Scientist: The target is an archaeal (Euryarchaeota) sulfur transfer protein involved in thiamine biosynthesis, or possibly one domain of it: MKVKVKVSLVGFEPKEKELILEENSTYLDILNIFSINPESVLILKDGSPVPLDDVVEEGEIKIMKVISGG

The starting design is a 92-residue minibinder: SKKLIRKIVKEIFDDALKQLEEIEKKYKEGKIKSKEELREELFKAADDAIDNLIKEFDKNGLLGPENRPRAFRYLVQFRKALINIINIILNQ

In silico complex, binder last:
Amino acid sequence: MKVKVKVSLVGFEPKEKELILEENSTYLDILNIFSINPESVLILKDGSPVPLDDVVEEGEIKIMKVISGG
Amino acid sequence: SKKLIRKIVKEIFDDALKQLEEIEKKYKEGKIKSKEELREELFKAADDAIDNLIKEFDKNGLLGPENRPRAFRYLVQFRKALINIINIILNQ
Repeated sequence: MKVKVKVSLVGFEPKEKELILEENSTYLDILNIFSINPESVLILKDGSPVPLDDVVEEGEIKIMKVISGG
Repeated sequence: SKKLIRKIVKEIFDDALKQLEEIEKKYKEGKIKSKEELREELFKAADDAIDNLIKEFDKNGLLGPENRPRAFRYLVQFRKALINIINIILNQ
């Protein structure tokens, strides 16, 4: 079964992209599609953080760039 | 369970965001006078939110062996997200 996810990128550029993913894909798999270093970002599902090894559910996510403390 | 963990995380995170926004607002209004005081207030709010998340996990039985690994993974991302938001605020 395929899973449809709308991805918003924050901190790089405010763009959106829909992905169709294999069943049991993880948030880490999404980062690999975008060639994003997982150490450099956070993922929010429904406005709150999720671990990268969780299975992706349908809906919307935000990928946010992590910055160093000033 | 994952569903309960996510519900609790969202509730506590939303409240934490409100607290951080109120602190930022106080700084912009001049009620917090220095960046050092701003930093102290922001990190205190984050520490309180982390403590509240742990307490809510414990209260709901989510720190037992079957749920603890997932609860801990969410806690790590929760803390990382709050610290990132604080760093954004401090760099403006």

Where do they meet?

Colleague: The binder's first and third helices face a mostly loop surface. There the target offers nonpolar Leu42, Pro49, Val50, Pro51 and Ile67, along with acidic Asp46, Asp53, Asp54 and Glu57. All the structures and changes in binding here come from prediction, not measurement.

Scientist: The first candidate has V9A and F13M. In helix 1, Val9 grazes the target's Pro49, and Phe13 rests against its Ser48 and Pro49. What happens?

Colleague: Predicted binding is far weaker, and the binder can't be placed reliably. Shrinking valine and trading a flat ring for a flexible chain probably leaves Pro49 poorly covered, though either substitution could be responsible. The starting design remains the incumbent, the best so far, on which each candidate builds.

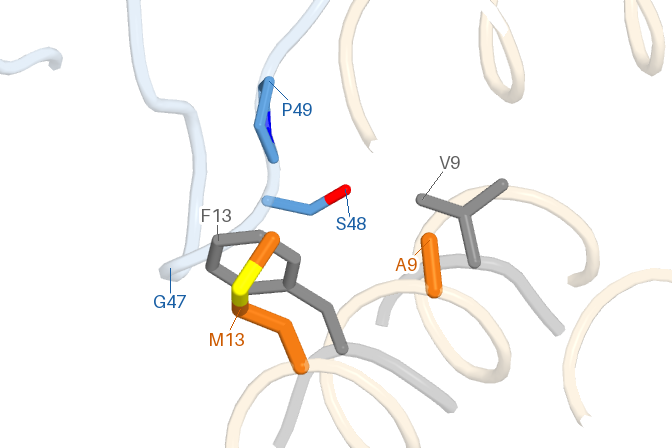
F13M and V9A beside the target's Gly47, Ser48 and Pro49, with old side chains gray, new ones orange and target residues blue. These views use one predicted model apiece and draw its polar contacts as dashes; a bond that most other predictions lack is treated as absent in the text.

Scientist: What about F78P with N87L, in helix 3? Phe78 brushes the target's Pro49, and Asn87 lies against its Ile67.

Colleague: This pair is predicted to bind far more weakly, with no dependable arrangement of the complex. Proline lacks the backbone NH that a helix needs and may distort helix 3. Leucine also removes a polar amide, and the two effects can't be separated.

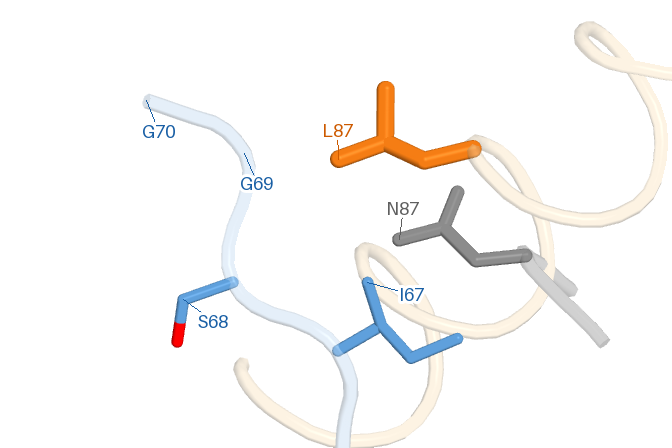
N87L near the target's Ile67, Ser68 and Gly69.

Scientist: And I12V? Ile12, in helix 1, has no consistent contact with the target.

Colleague: Predicted binding is essentially unchanged. Valine doesn't engage the target either, and the helix seems to tolerate one carbon less. The incumbent stays.

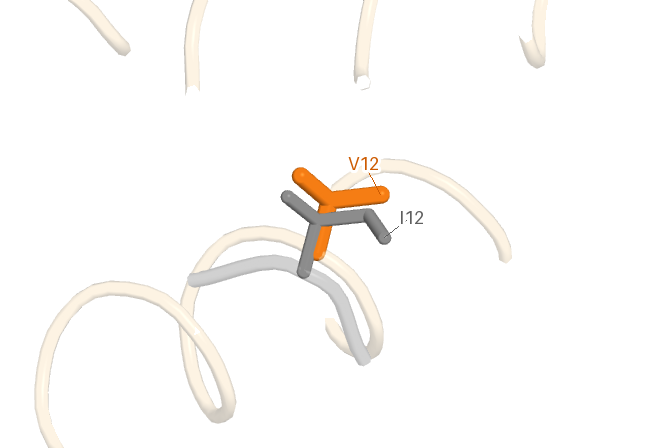
I12V, with no target residue close enough to show.

Scientist: Next come K2A and R39Q. Lys2 hydrogen-bonds to the backbone of the target's Val55 and forms a salt bridge with its Glu57. Arg39, in helix 2, is off the interface.

Colleague: The prediction is for similar binding, so neither is kept. Neither new residue engages the target, and the binder's Arg6 also loses its salt bridge to the target's Asp46. These links may be worth little because water competes well for exposed charges.

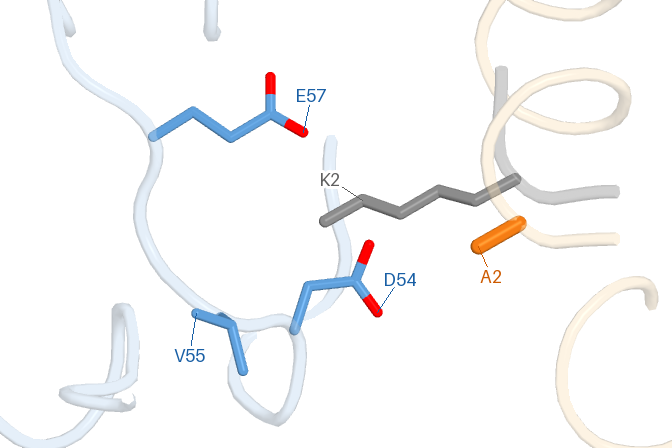
K2A near the target's Asp54, Val55 and Glu57.

Scientist: How do K10G and R70K fare? Lys10 lies along the target's Ser48 and hydrogen-bonds to its Asp46 backbone. Arg70, in helix 3, pairs with the target's Asp54.

Colleague: Predicted binding is weaker, and both are dropped. Lys70 keeps the salt bridge, but Gly10 only skims Ser48, and the binder's Phe13 loses its hold on that serine. Glycine is the likelier cause, since it removes a side chain and tends to loosen helices, but it isn't tested alone.

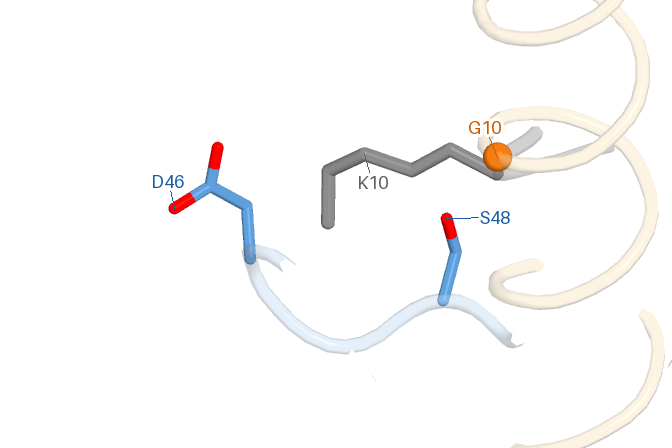
K10G beside the target's Asp46 and Ser48.

Scientist: Suppose that same Lys10 changes through K10R, together with D14L. Asp14, a turn along helix 1, makes no lasting target contact.

Colleague: Binding is predicted to hold level. Arg10 reproduces lysine's contacts with the target's Asp46 and Ser48, while Leu14 just reaches its Gly47. Either long, basic side chain seems to serve at position 10. The incumbent stands.

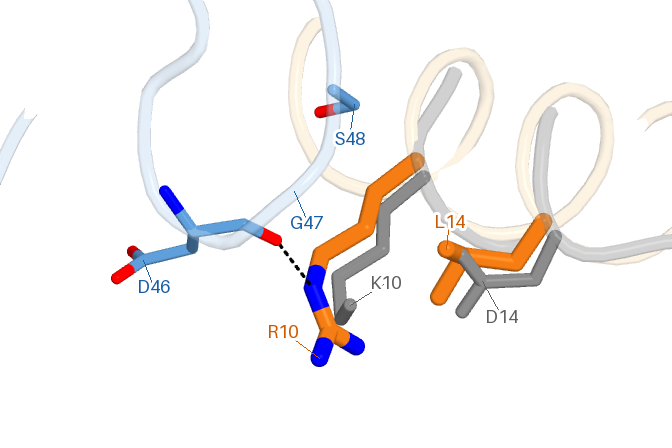
K10R and D14L near the target's Asp46, Gly47 and Ser48.

Scientist: Now Q77K and N84F, in helix 3. Gln77 sits against the target's Val50 and Pro51. Asn84 touches its Leu42 and Val66 and hydrogen-bonds to the backbone of its Lys65 and Ile67.

Colleague: Predicted binding becomes far weaker, leaving the binder's placement uncertain. Phenylalanine can't make asparagine's hydrogen bonds and may be too bulky, while lysine brings a charge to a nonpolar patch. Either could explain it, and neither is retained.

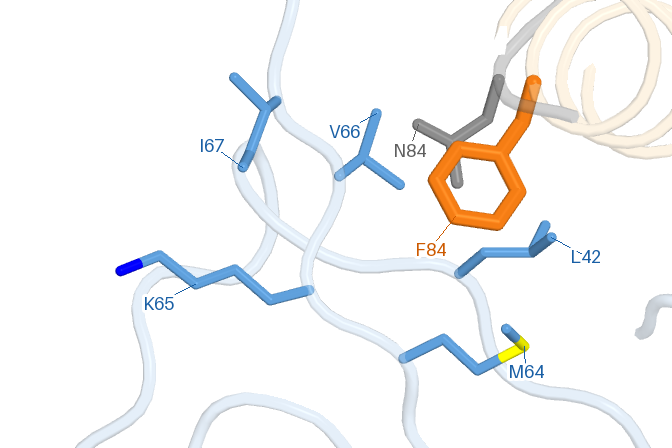
N84F among the target's Leu42, Lys65, Val66 and Ile67.

Scientist: What of F13Y with D58G? Phe13 covers the target's Ser48 and Pro49, and Asp58, in helix 2, doesn't engage the target.

Colleague: Predicted binding is stronger, and this candidate becomes the incumbent. Tyr13 meets the same two residues, and Gly58 meets none, so the contacts don't explain the gain or assign it to one substitution. Tyrosine does preserve the aromatic face, a common partner for a proline ring.

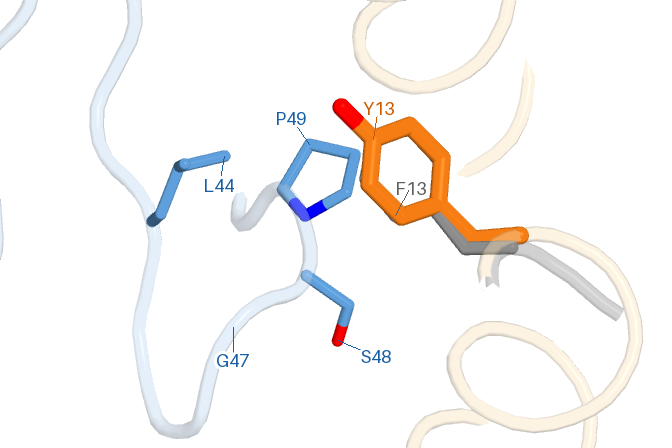
F13Y beside the target's Gly47, Ser48 and Pro49.

Scientist: Then Q77A on its own, replacing the glutamine that leans on the target's Val50 and Pro51?

Colleague: It gives stronger predicted binding and is carried forward. Ala77 still touches both. The binder's Val9 now settles against the target's Pro49 and its Lys2 gains a salt bridge to Asp54, although its Lys80 and Ala81 lose contact with the target's Leu42. A small, nonpolar, helix-favoring side chain probably fits this patch more snugly than a long polar one.

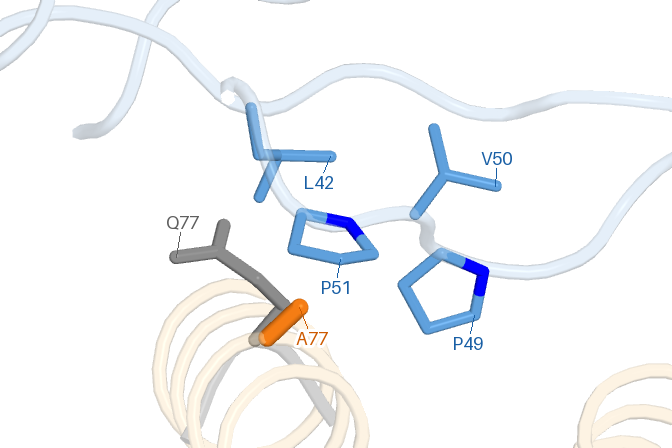
Q77A facing the target's Pro49, Val50 and Pro51.

Scientist: Consider R6Q and I8V, in helix 1. In the starting design, Arg6 forms salt bridges with the target's Asp46 and Glu57 and sits close to its Lys45. Ile8 has no regular target contact.

Colleague: Again predicted binding is stronger, so both join the incumbent. Gln6 lightly touches the target's Ser48 and Glu57, and Val8 stays clear. Elsewhere, the binder's Arg73 gains a salt bridge to the target's Asp54, and its Lys80 returns to Leu42. Its Lys2 lets go of Asp54, and its Lys10 loses the hydrogen bond to Asp46. Relief of repulsion from the target's Lys45 may help, but Val8 could contribute too.

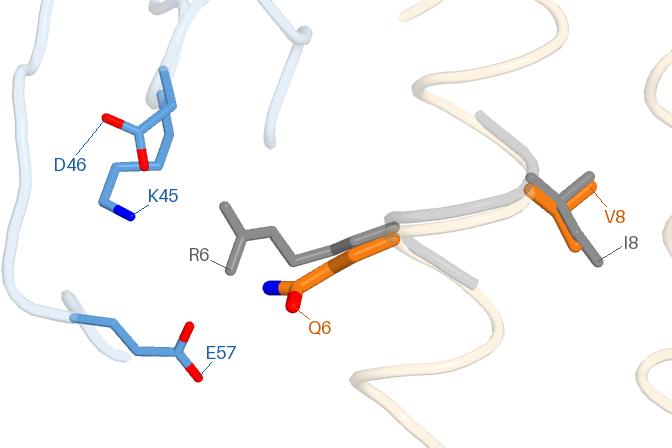
R6Q and I8V, with the target's Lys45, Asp46 and Glu57.

Scientist: What does Q92N do? Gln92 is the binder's C-terminal residue and has no stable target contact.

Colleague: It makes no real difference to predicted binding and isn't adopted. Asn92 is also free of the target. The binder's Lys2 regains its bridge to the target's Asp54, which again suggests that this lysine's pairings matter little.

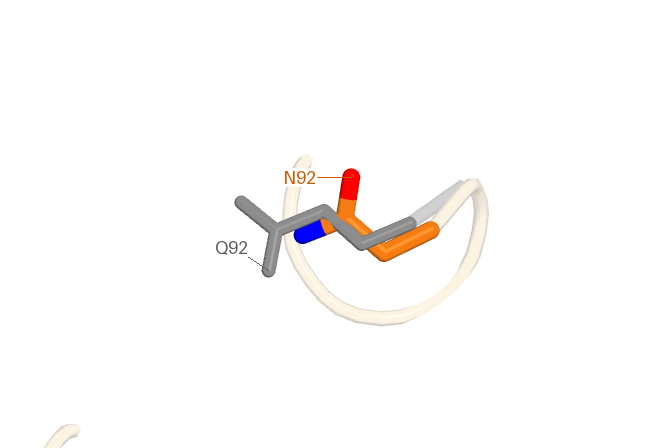
Q92N, with no target residue within drawing range.

Scientist: And K80M? In the incumbent, Lys80 of helix 3 hydrogen-bonds to the backbone of the target's Val41 and rests on its Leu42.

Colleague: Predicted binding stays about where it is, and lysine remains. Met80 gives up the hydrogen bond and only brushes those residues. The bond may barely repay the cost of drawing a charged group away from water.

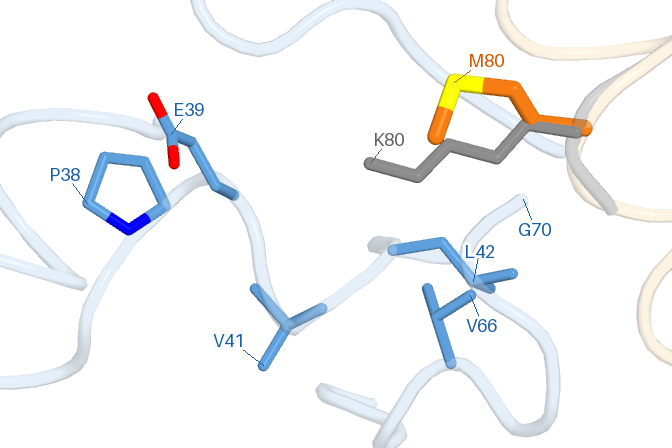
K80M near the target's Glu39, Val41 and Leu42.

Scientist: Take L20F with A77E. Leu20, in helix 1, is off the interface, while Ala77 now nestles against the target's Pro49, Val50 and Pro51.

Colleague: The result is weaker predicted binding, so the incumbent holds. Glu77 keeps Val50 and Pro51 but loses Pro49, and the binder's Asn87 loses a hydrogen bond to the backbone of the target's Ile67. A longer, negative side chain probably suits neither this nonpolar patch nor the acids nearby. Phe20 doesn't engage the target, but could still affect the fold.

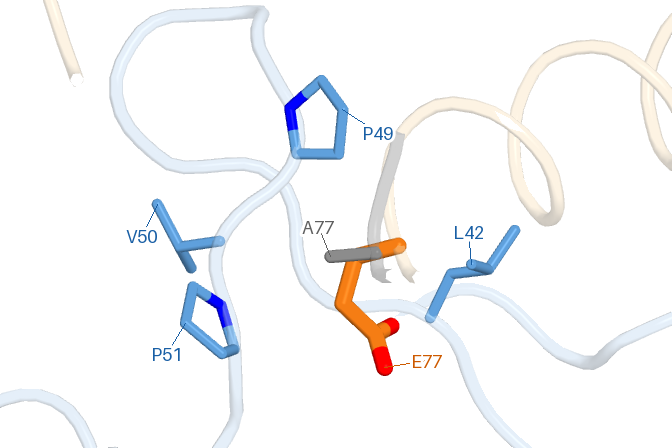
A77E facing the target's Pro49, Val50 and Pro51.

Scientist: How about E66P together with Q92N? Both positions lie outside the binder's helices, and neither holds a target contact.

Colleague: Predicted binding is comparable, and neither is taken up. The new residues stay off the target. The binder's Asn87 gains contact with the target's Ser68, and its Asn91 hydrogen-bonds to that serine's backbone, to no evident benefit. A loop presumably accepts proline more readily than a helix does.

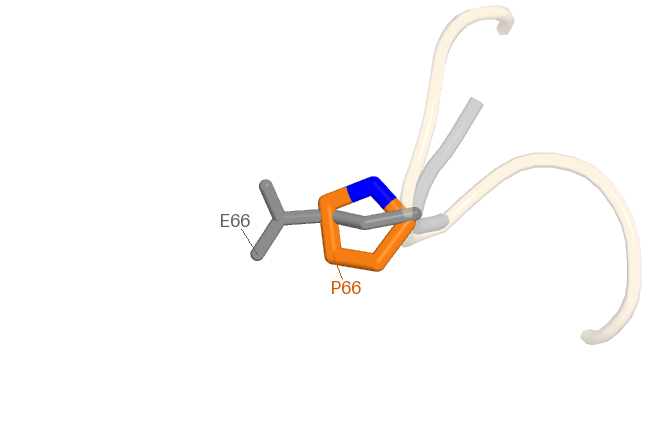
E66P, with no target residue near enough to draw.

Scientist: And I86A? Ile86 is in helix 3 but makes no persistent target contact.

Colleague: There is little change in predicted binding, so isoleucine stays. Ala86 doesn't engage the target either, and the interface apparently doesn't rely on bulk here.

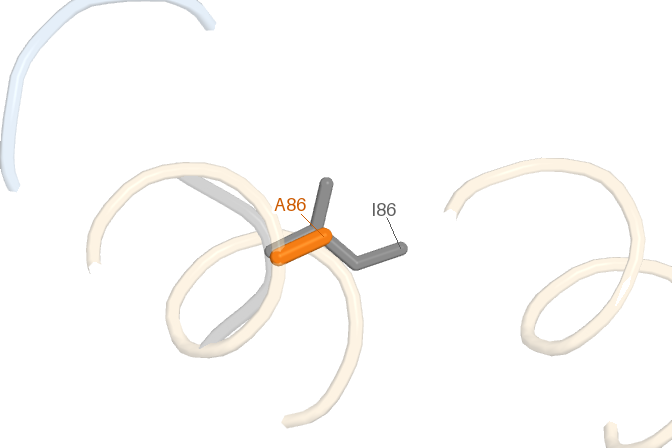
I86A, with no target residue close enough to include.

Scientist: What about K7A and I50A? Lys7 in helix 1 and Ile50 in helix 2 both lack regular target contacts.

Colleague: Predicted binding is much the same, and the incumbent stays. Neither alanine engages the target. The binder's Asn87 picks up the target's Ser68 while its Arg73 drops the bridge to Asp54, shifts that may be minor or may offset each other.

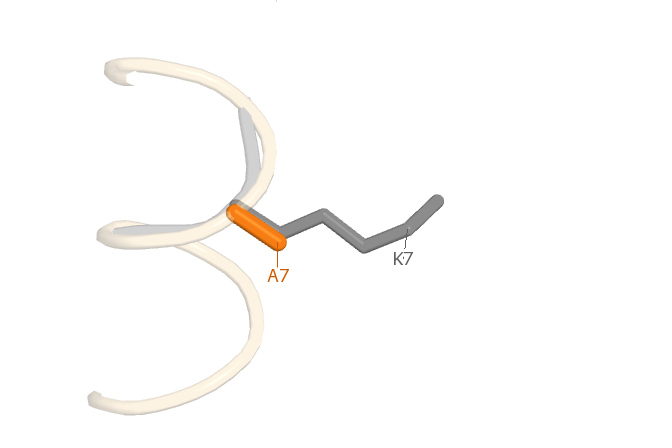
K7A, with no target residue in drawing range.

Scientist: Which design is best overall?

Colleague: The one carrying R6Q, I8V, F13Y, D58G and Q77A. Its predicted binding is far stronger than the starting design's, and its interface is modelled with confidence. Its sequence is: SKKLIQKVVKEIYDDALKQLEEIEKKYKEGKIKSKEELREELFKAADDAIDNLIKEFGKNGLLGPENRPRAFRYLVAFRKALINIINIILNQ

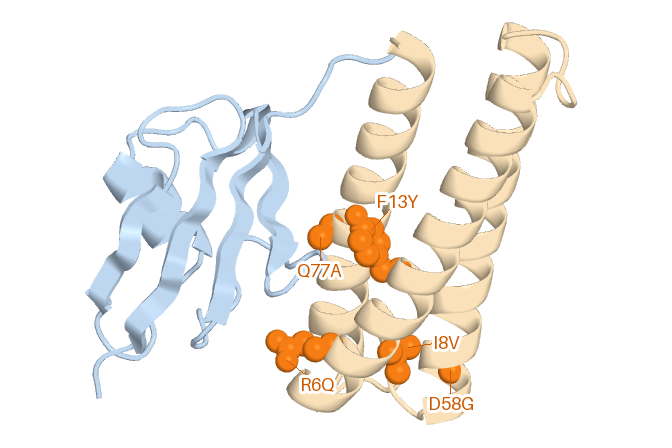
The final complex, with the target pale blue, the binder pale orange and side chains that differ from the start as orange spheres.

Scientist: So what does this target want from a binder?

Colleague: The predictions favor close, largely nonpolar cover for the target's Pro49, Val50 and Pro51. The binder supplies it with Val9, the aromatic Tyr13, Tyr74 and Phe78, and the small Ala77 and Ala81. The alanine at 77 is the only gain traced to a single substitution.

Farther along helix 3, the amides of Asn84 and Asn87 hydrogen-bond to the backbone of the target's Ile67, and Ile88 lies against that residue. The binder's Arg70 and Arg73 answer the target's acidic Asp53 and Asp54 region, and a long side chain at binder position 10 meets the target's Ser48. Neutral glutamine appears to suit position 6, while the polar links from Lys2 and Lys80 look dispensable.

The predictions caution against charge or length at 77, glycine at 10, proline within helix 3, thinner cover at 9 and 13, and hydrophobic replacements for the two asparagines. Those warnings come mostly from paired substitutions, so the blame placed on each position is an inference.